Mutations in a nanobody designed against CutA

The target is the divalent-cation tolerance protein CutA from an unclassified Ignavibacteriota bacterium.

Target sequence: MIKTENFIILICNTPNIDNAKQIAHKLVKEKLAACVNLFSGVTSIYEWEGAIEEETEITMIIKTLREYREQTEEMILEIHPFDTPEIIQIDVPASNGKYYDWLVGALKN

Starting nanobody, numbered sequentially along the chain: EVQLVESGGGLVQTGDSLRLSCAASGSLSDVIMWAWFRQAPGKQRELVARVTSVGKTKYADFAKVRFTISRDTAKQTVYLQMSSLRPEDTAVYYCAVEDILDDYWGQGTQVTVSS

In silico complex, binder last:
Amino acid sequence: MIKTENFIILICNTPNIDNAKQIAHKLVKEKLAACVNLFSGVTSIYEWEGAIEEETEITMIIKTLREYREQTEEMILEIHPFDTPEIIQIDVPASNGKYYDWLVGALKN
Amino acid sequence: EVQLVESGGGLVQTGDSLRLSCAASGSLSDVIMWAWFRQAPGKQRELVARVTSVGKTKYADFAKVRFTISRDTAKQTVYLQMSSLRPEDTAVYYCAVEDILDDYWGQGTQVTVSS
């Protein structure tokens, strides 16, 4: 394991798999994300306007570097069906070195 | 095999309007966005407007007020409505489609705006 200071994960949900695939393909093609994992079968439960809502969504796990965060967010917003989708960041403090090297090599230079 | 065919170009006068059309022959798998680009002689190809699969649009600064991009997903067709045309809008206009499998470009349609 090596210390990483710029490795981040962005998490964003979409309402269906087609949207998730469109975003994921664009991010990888533009070298803004090294990998995007798509999780189906996600149930989101939250309160909205006084009622508890339950929605089926796709969760995207977007592996990238901090320097590409703003461009990645902008790209997601362009293709996402919601005007203001939730996009959250998780910092990754460590990973194995060979994986990190691959991730850096997959992204824009 | 997918081909993009632009139409609607031509010679017009300053202040006129034109509507460009671009239709895809063949089936697209999963469109990410449709775009119009233009290239004037001796200049770089530049984005005019684009619309994503969810209907979100973006315009170049010169196009924001005068041009409108729209699409008909059932017909696999994108449009560019151009109004208040100026001589500096003279260019070859290209349709582009970004699909998850590939990128497609049309051959271009000439727009010429006389003063």
């Amino acid at each position: 394991m090596i210390k990483t200071e710029n490795f981040i994960i962005l998490i964003c949900n979409t309402p269906n798999i087609d949207n998730a695939k469109q975003i994921a393909h664009k991010l990888v093609k533009e070298k803004l994300a090294a990998c995007v994992n798509l999780f189906s079968g996600v149930t989101s439960i939250y309160e909205w306007e006084g009622a508890i809502e339950e929605e089926t969504e796709i969760t995207m796990i977007i592996k990238t570097l901090r320097e590409y965060r703003e461009q990645t967010e902008e790209m997601i917003l362009e293709i996402h069906p919601f005007d203001t989708p939730e996009i959250i960041q998780i910092d990754v403090p460590a990973s194995n070195g060979k994986y990190y090297d691959w991730l850096v090599g997959a992204l824009k230079n | 095999e997918v081909q993009l065919v632009e139409s609607g170009g031509g010679l017009v006068q300053t202040g006129d309007s034109l509507r460009l059309s671009c239709a895809a022959s063949g089936s697209l798998s999963d469109v990410i966005m449709w775009a119009w680009f233009r290239q004037a002689p001796g200049k770089q190809r530049e984005l005019v407007a684009r619309v994503t699969s969810v209907g979100k649009t973006k315009y170049a600064d010169f196009a924001k007020v005068r041009f409108t991009i729209s699409r008909d997903t059932a017909k696999q067709t994108v449009y560019l409505q151009m109004s208040s045309l100026r001589p500096e809008d003279t260019a070859v206009y290209y349709c582009a489609v970004e699909d998850i499998l590939d990128d497609y470009w049309g051959q271009g349609t000439q727009v010429t705006v006389s003063s």

All structures and outcomes described here are computed predictions, not laboratory measurements.

The first variant combines V54→S in CDR2 with E98→N in CDR3. Binder V54 rests against target I79, H80 and P81, while E98 forms salt bridges with target K26 and K29, close to target E30. The pair is predicted to render the binder far less potent than the starting design, which remains the current lead. The variant has no reliable pose. Losing a nonpolar contact or a complementary charge could each be responsible.

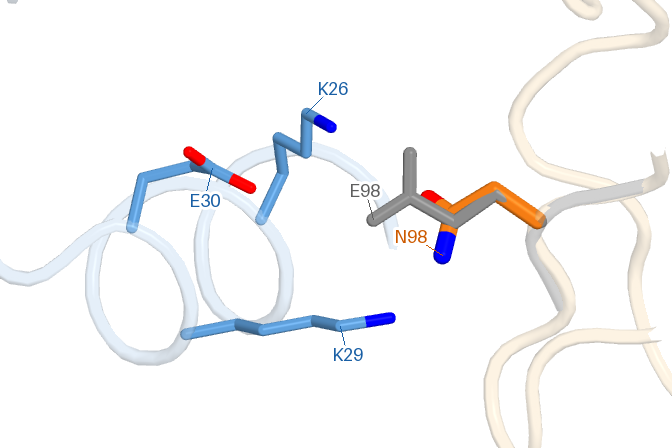
E98→N overlaid on the earlier pose near target K26, K29 and E30, with the old side chain gray, the new one orange and target residues blue. Here and below, any dashes link polar atoms that lie close in one sampled model; a bond that most other predictions lack is treated as absent in the text.

V54→I alone enlarges the CDR2 side chain that meets target I79, H80 and P81. The model suggests that it greatly hinders recognition, and the current lead stays. No dependable placement emerges. Isoleucine adds just one carbon to valine, so the site may have little spare room.

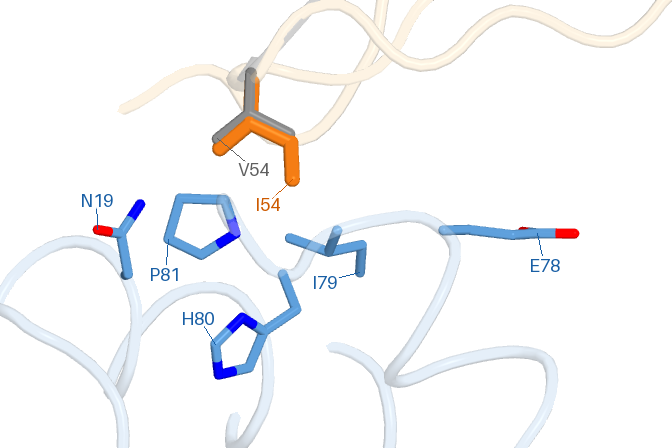
V54→I overlaid on the earlier pose near target I79, H80 and P81.

T52→N and D103→L are introduced together. Binder T52, in CDR2, lies against target E78 and hydrogen-bonds to its backbone, and D103, in CDR3, pairs with target K29. With both mutations, predicted affinity falls sharply, and they are dropped. The binding geometry is uncertain. Leucine cannot form a salt bridge and asparagine repositions the polar group, but their effects are not separable.

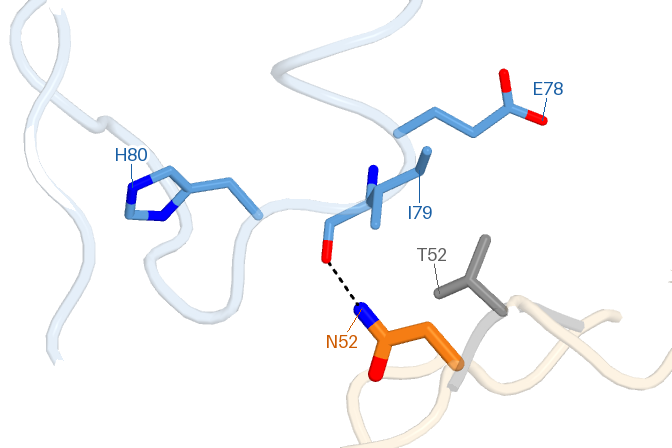
T52→N beside target E78, I79 and H80.

V31→I alters a CDR1 residue that only grazes target Q22, and the accompanying T52→V alters the residue bonded to the target E78 backbone. Predicted binding is reduced, and the current lead is retained. The model cannot place this variant with confidence. Valine has threonine's shape without its hydroxyl, so a lost hydrogen bond is plausible, although I31 may contribute.

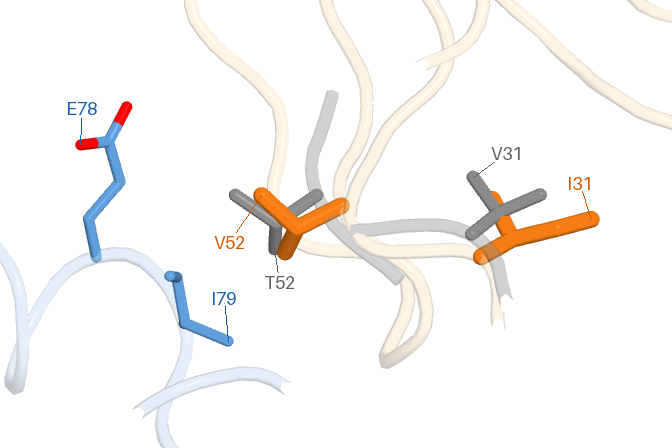
T52→V and V31→I, with target E78 and I79.

K58→R changes a CDR2 lysine that makes marginal contact with target E74 and E78. Predicted affinity, with the current lead as reference, is roughly maintained, and the mutation is not adopted. R58 forms a salt bridge with target E78. That glutamate already pairs with binder R50, which may limit the value of another positive partner.

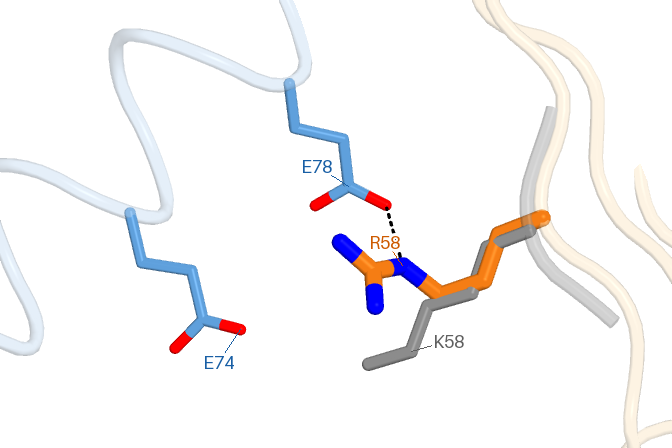
K58→R beside target E74 and E78.

The next variant pairs K56→G with D103→L. Binder K56, in CDR2, lies along target E78 and hydrogen-bonds to the backbone of target L77, H80 and F82, while D103 bridges to target K29. Against the current lead, the computed outcome is strongly negative, and neither is kept. No trustworthy pose results. A lysine amine suits the exposed carbonyls at a helix end, and glycine offers no substitute, though the lost K29 pairing may also matter.

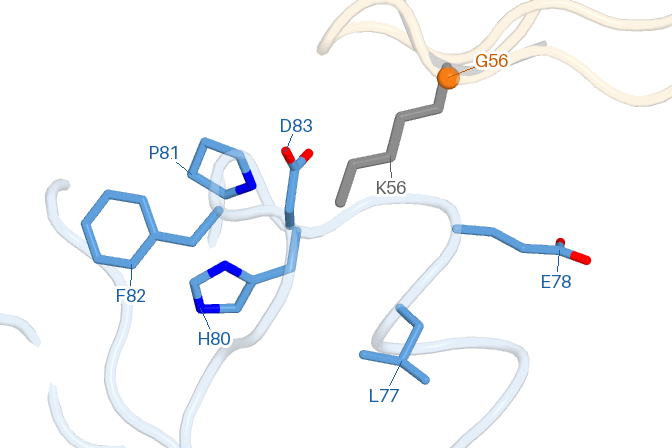
K56→G overlaid on the earlier pose near target L77, E78, H80 and F82.

T52→S removes a methyl group from the binder residue that touches target E78 and bonds to its backbone. This is predicted to make the binder much less potent, so the current lead stands. The pose is unresolved. Since serine keeps the hydroxyl, the methyl may help position the loop in this particular sequence.

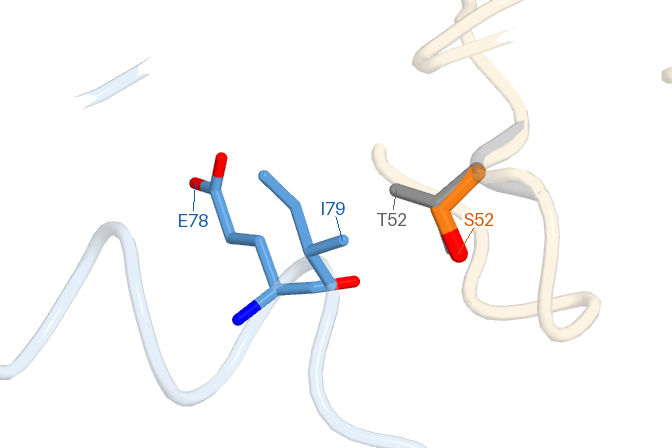
T52→S overlaid on the earlier pose near target E78 and I79.

D30→E and I32→Y both fall in CDR1. Binder D30 touches and hydrogen-bonds to target Q22 near the like-charged target D18, and I32 sits against target Q22 and I79. The model suggests that the pair hinders recognition, and it is discarded. The new contacts cannot be assigned reliably. Glutamate retains the negative charge near D18, and tyrosine may be too bulky for its site.

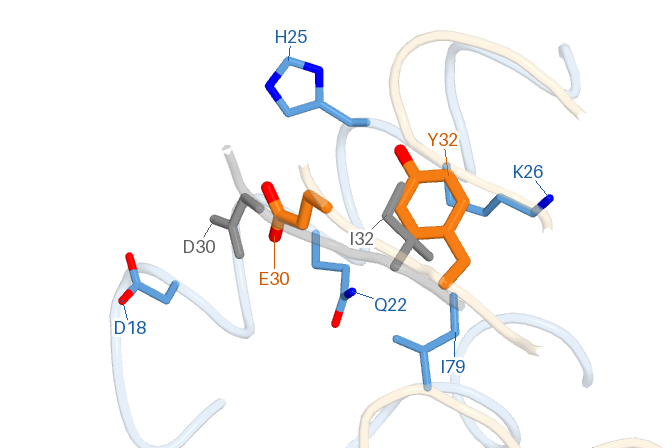
I32→Y and D30→E, with target D18, Q22 and I79.

In CDR3, I100→T replaces a residue lying against target Q22 and H25, and D103→E lengthens the partner of target K29. When both enter the binder, predicted affinity drops steeply, leaving the current lead in place. No convincing complex is obtained. Threonine offers less nonpolar surface, and glutamate may shift the charge out of position.

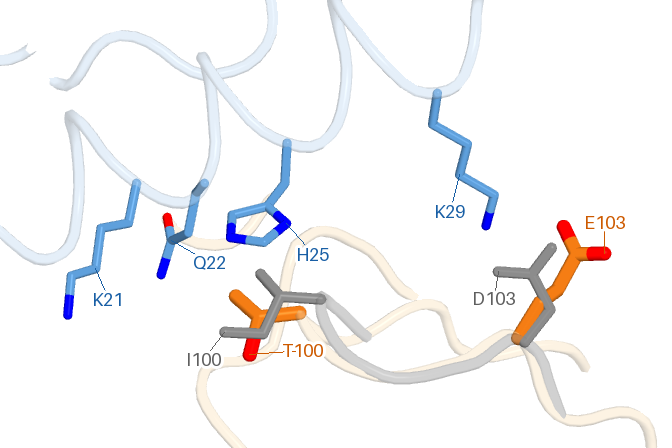
I100→T and D103→E overlaid on the earlier pose near target Q22, H25 and K29.

I32→R is also tested with D103→E, changing the binder's contact with target Q22 and I79 and its salt bridge to target K29. Modelled binding is greatly reduced, and both are set aside. The binder's placement is uncertain. Arginine would bring positive charge into a partly nonpolar site near target K26, but the shared D103→E could explain both this result and the previous one.

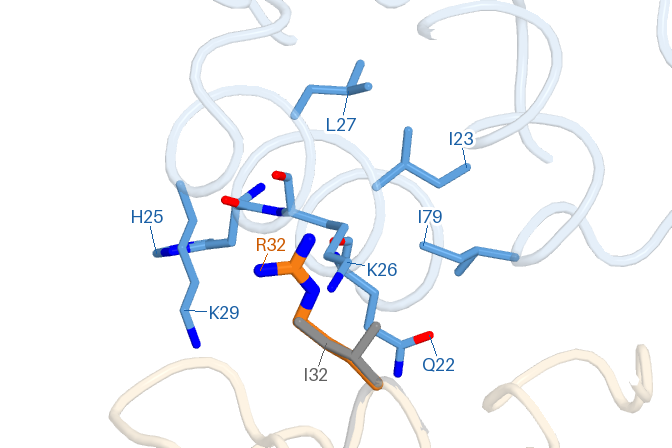
I32→R overlaid on the earlier pose near target Q22, K26 and I79.

D30→G removes the binder side chain bonded to target Q22, while E98→Q neutralizes the partner of target K26 and K29. Predicted affinity decreases greatly relative to the current lead, which is kept. There is no dependable pose. Both variants with a neutral amide at 98 fare badly, consistent with a need for negative charge, although each carries a second mutation.

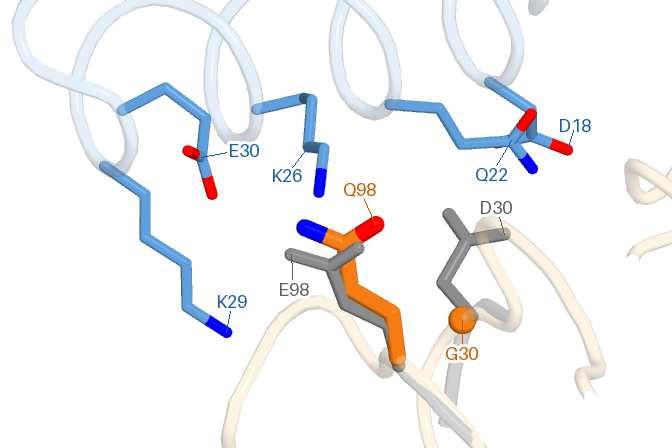
E98→Q and D30→G overlaid on the earlier pose near target Q22, K26 and K29.

T52→N and K56→H alter the CDR2 residues that bond to the target backbone, at E78 and at L77, H80 and F82 respectively. The computed outcome is strongly negative for binding, and the current lead is unchanged. The model settles on no clear pose. Histidine is shorter than lysine and mostly neutral, so it may miss those carbonyls, though N52 could be equally responsible.

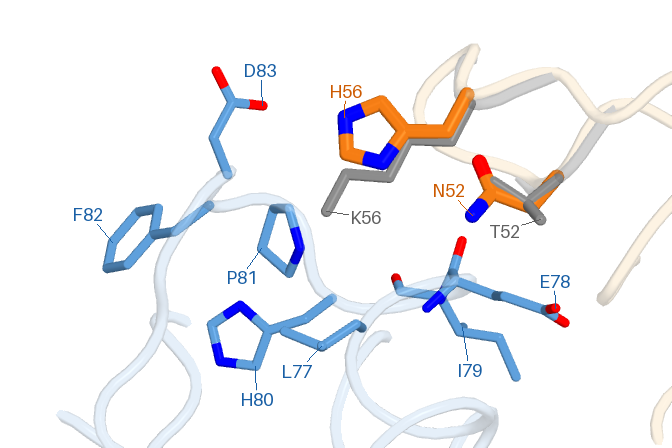
K56→H and T52→N overlaid on the earlier pose near target L77, E78, H80 and F82.

D30→S and I100→Q replace binder residues that both touch target Q22, with I100 also meeting target H25. Together they are expected to render the binder far less potent, and neither is carried forward. The interface is poorly defined. As with threonine, a polar residue at 100 may cover H25 less well, but S30 confounds the comparison.

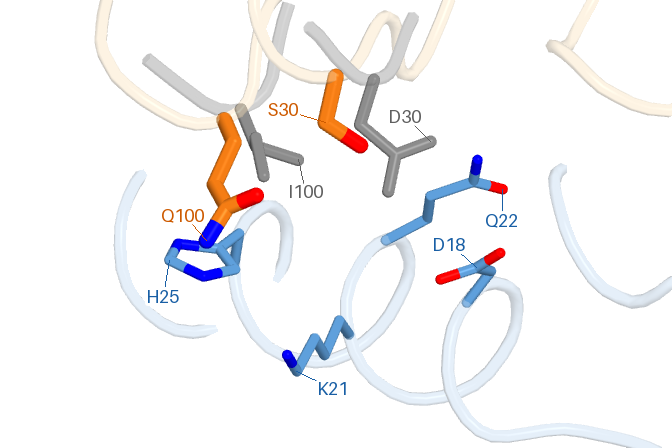
I100→Q and D30→S, with target D18, Q22 and H25.

D103→G deletes the CDR3 carboxylate that pairs with target K29. The model suggests that this hinders recognition, and D103 stays. No reliable pose is available, but this single mutation supports a role for the aspartate, whether through its salt bridge or by restraining a loop that glycine would loosen.

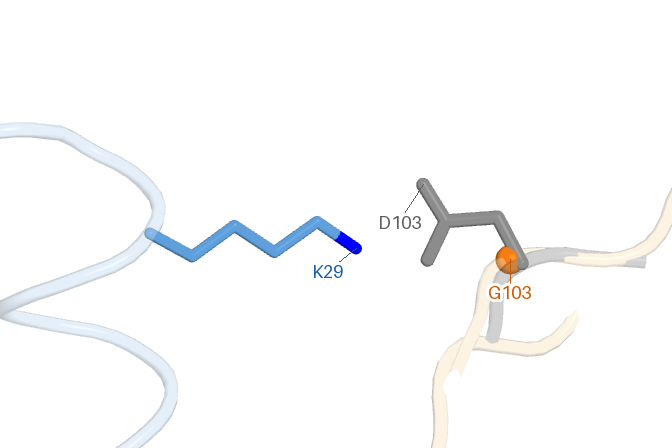
D103→G overlaid on the earlier pose near target K29.

M33→F in CDR1 is combined with K58→R. Binder M33 scarcely reaches target K26, and K58 only brushes target E74 and E78. With both in the binder, predicted affinity rises, and this variant becomes the current lead. F33 nestles against target K26, M75, E78 and I79, while R58 lies against E78 and forms a salt bridge with it. Elsewhere, binder T52 loses its hydrogen bond and close contact with target E78, V54 leaves target I79, and R50 nears the like-charged target K26. Because K58→R alone was neutral, the aromatic ring filling a largely nonpolar patch probably drives the gain, perhaps helped by R58.

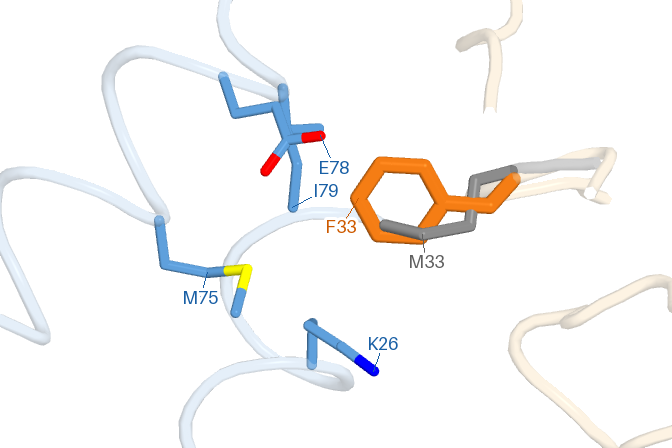
M33→F among target K26, M75, E78 and I79.

T52→S and S53→N are then made in this lead, where binder T52 only skims target E78 and I79, and S53 hydrogen-bonds to target Q22. Predicted binding is improved, and both join the current lead. S52 restores the bond to the target E78 backbone, while N53 keeps only slight contact with Q22. Binder K56 also settles against target E78, and R58 gains a salt bridge with target E74. T52→S alone was strongly unfavorable earlier, so its effect appears to depend on its neighbors, or else N53 outweighs it.

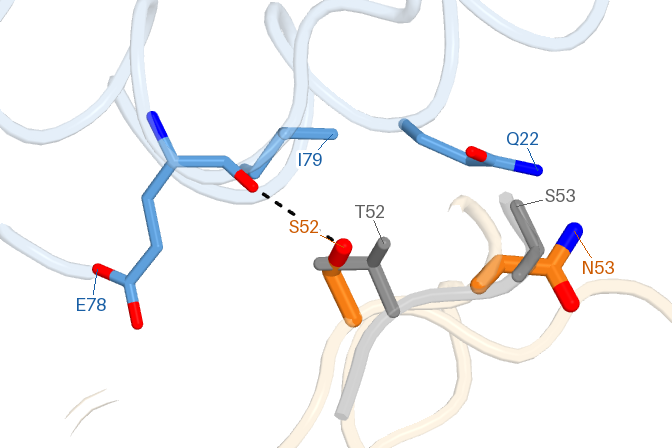
T52→S and S53→N, with target Q22, E78 and I79.

D30→L replaces a CDR1 aspartate whose only notable interaction in this lead is its proximity to the like-charged target D18. Predicted affinity increases, and the variant becomes the current lead. L30 rests against target D18 and Q22, and the backbone of binder V31 gains a hydrogen bond to Q22. Leucine likely relieves repulsion while adding contact surface that glycine and serine, tried earlier alongside other mutations, could not supply.

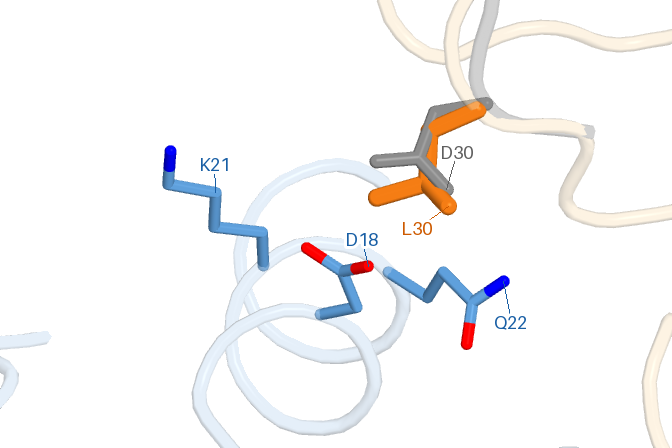
D30→L beside target D18, K21 and Q22.

L30→R puts a positive charge at the binder position now touching target D18 and Q22. Against the current lead, the computed outcome is strongly negative, and L30 is retained. R30 touches D18 and forms a salt bridge with it, but loses the Q22 contact and approaches target K21. With opposite charges neighboring each other on the target, this spot seems better suited to a neutral side chain.

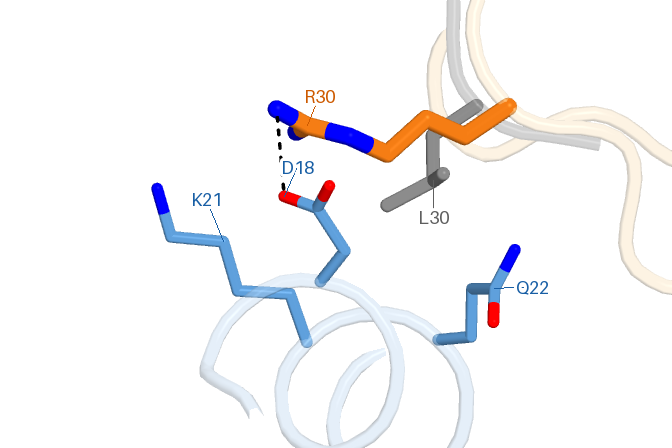
L30→R beside target D18, K21 and Q22.

L30→R is also combined with I32→K, replacing the binder's contacts with target D18 and Q22 and with target Q22, K26 and I79, respectively. The pair is predicted to render the binder far less potent, and the current lead stands. No credible pose emerges. Lysine near target K26 could be repelled, but R30 alone already brings a large predicted loss.

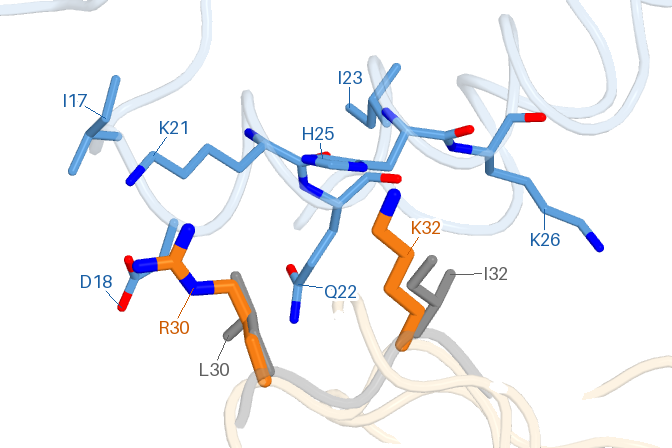
L30→R and I32→K overlaid on the earlier pose near target D18, K21, Q22 and K26.

The best design overall carries D30→L, M33→F, T52→S, S53→N and K58→R. It has a confidently modelled interface and is predicted to bind far better than the starting nanobody.

Final sequence: EVQLVESGGGLVQTGDSLRLSCAASGSLSLVIFWAWFRQAPGKQRELVARVSNVGKTRYADFAKVRFTISRDTAKQTVYLQMSSLRPEDTAVYYCAVEDILDDYWGQGTQVTVSS

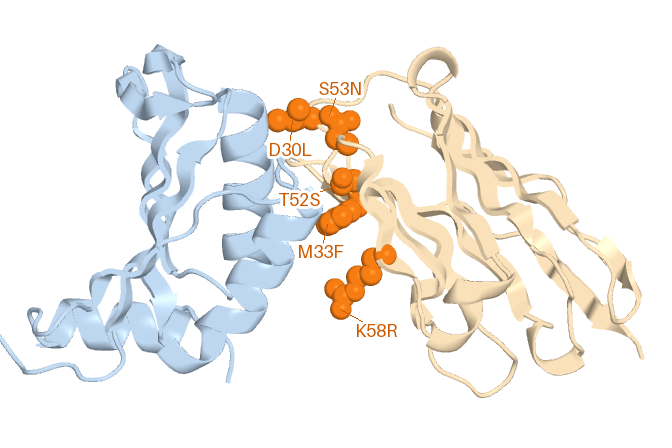
The final complex, with the target pale blue, the binder pale orange and side chains that differ from the start as orange spheres.

For this target, the predictions favor a nonpolar CDR1, with leucine at 30 against target D18 and Q22, isoleucine at 32 against target Q22, K26 and I79, and phenylalanine at 33 on the patch around target M75 and I79. In CDR2 they favor valine at 54 against target P81, a small hydroxyl-bearing residue at 52 and lysine at 56 for the target backbone, and arginines at 50 and 58 around target E78. Serine at 52 is supported only alongside F33, N53 and R58. In CDR3 they favor acids at 98 and 103 facing target K26 and K29, and isoleucine at 100 against target H25, although the evidence for 32, 56, 98 and 100 comes only from paired mutations, and 50 is never varied.

The predictions argue against charge at 30, a larger side chain at 54 and loss of the aspartate at 103, and less firmly against bulky or positive residues at 32. An added salt bridge does not by itself improve predicted binding at either 30 or 58, whereas well-fitted nonpolar contact accompanies the gains at 30 and 33.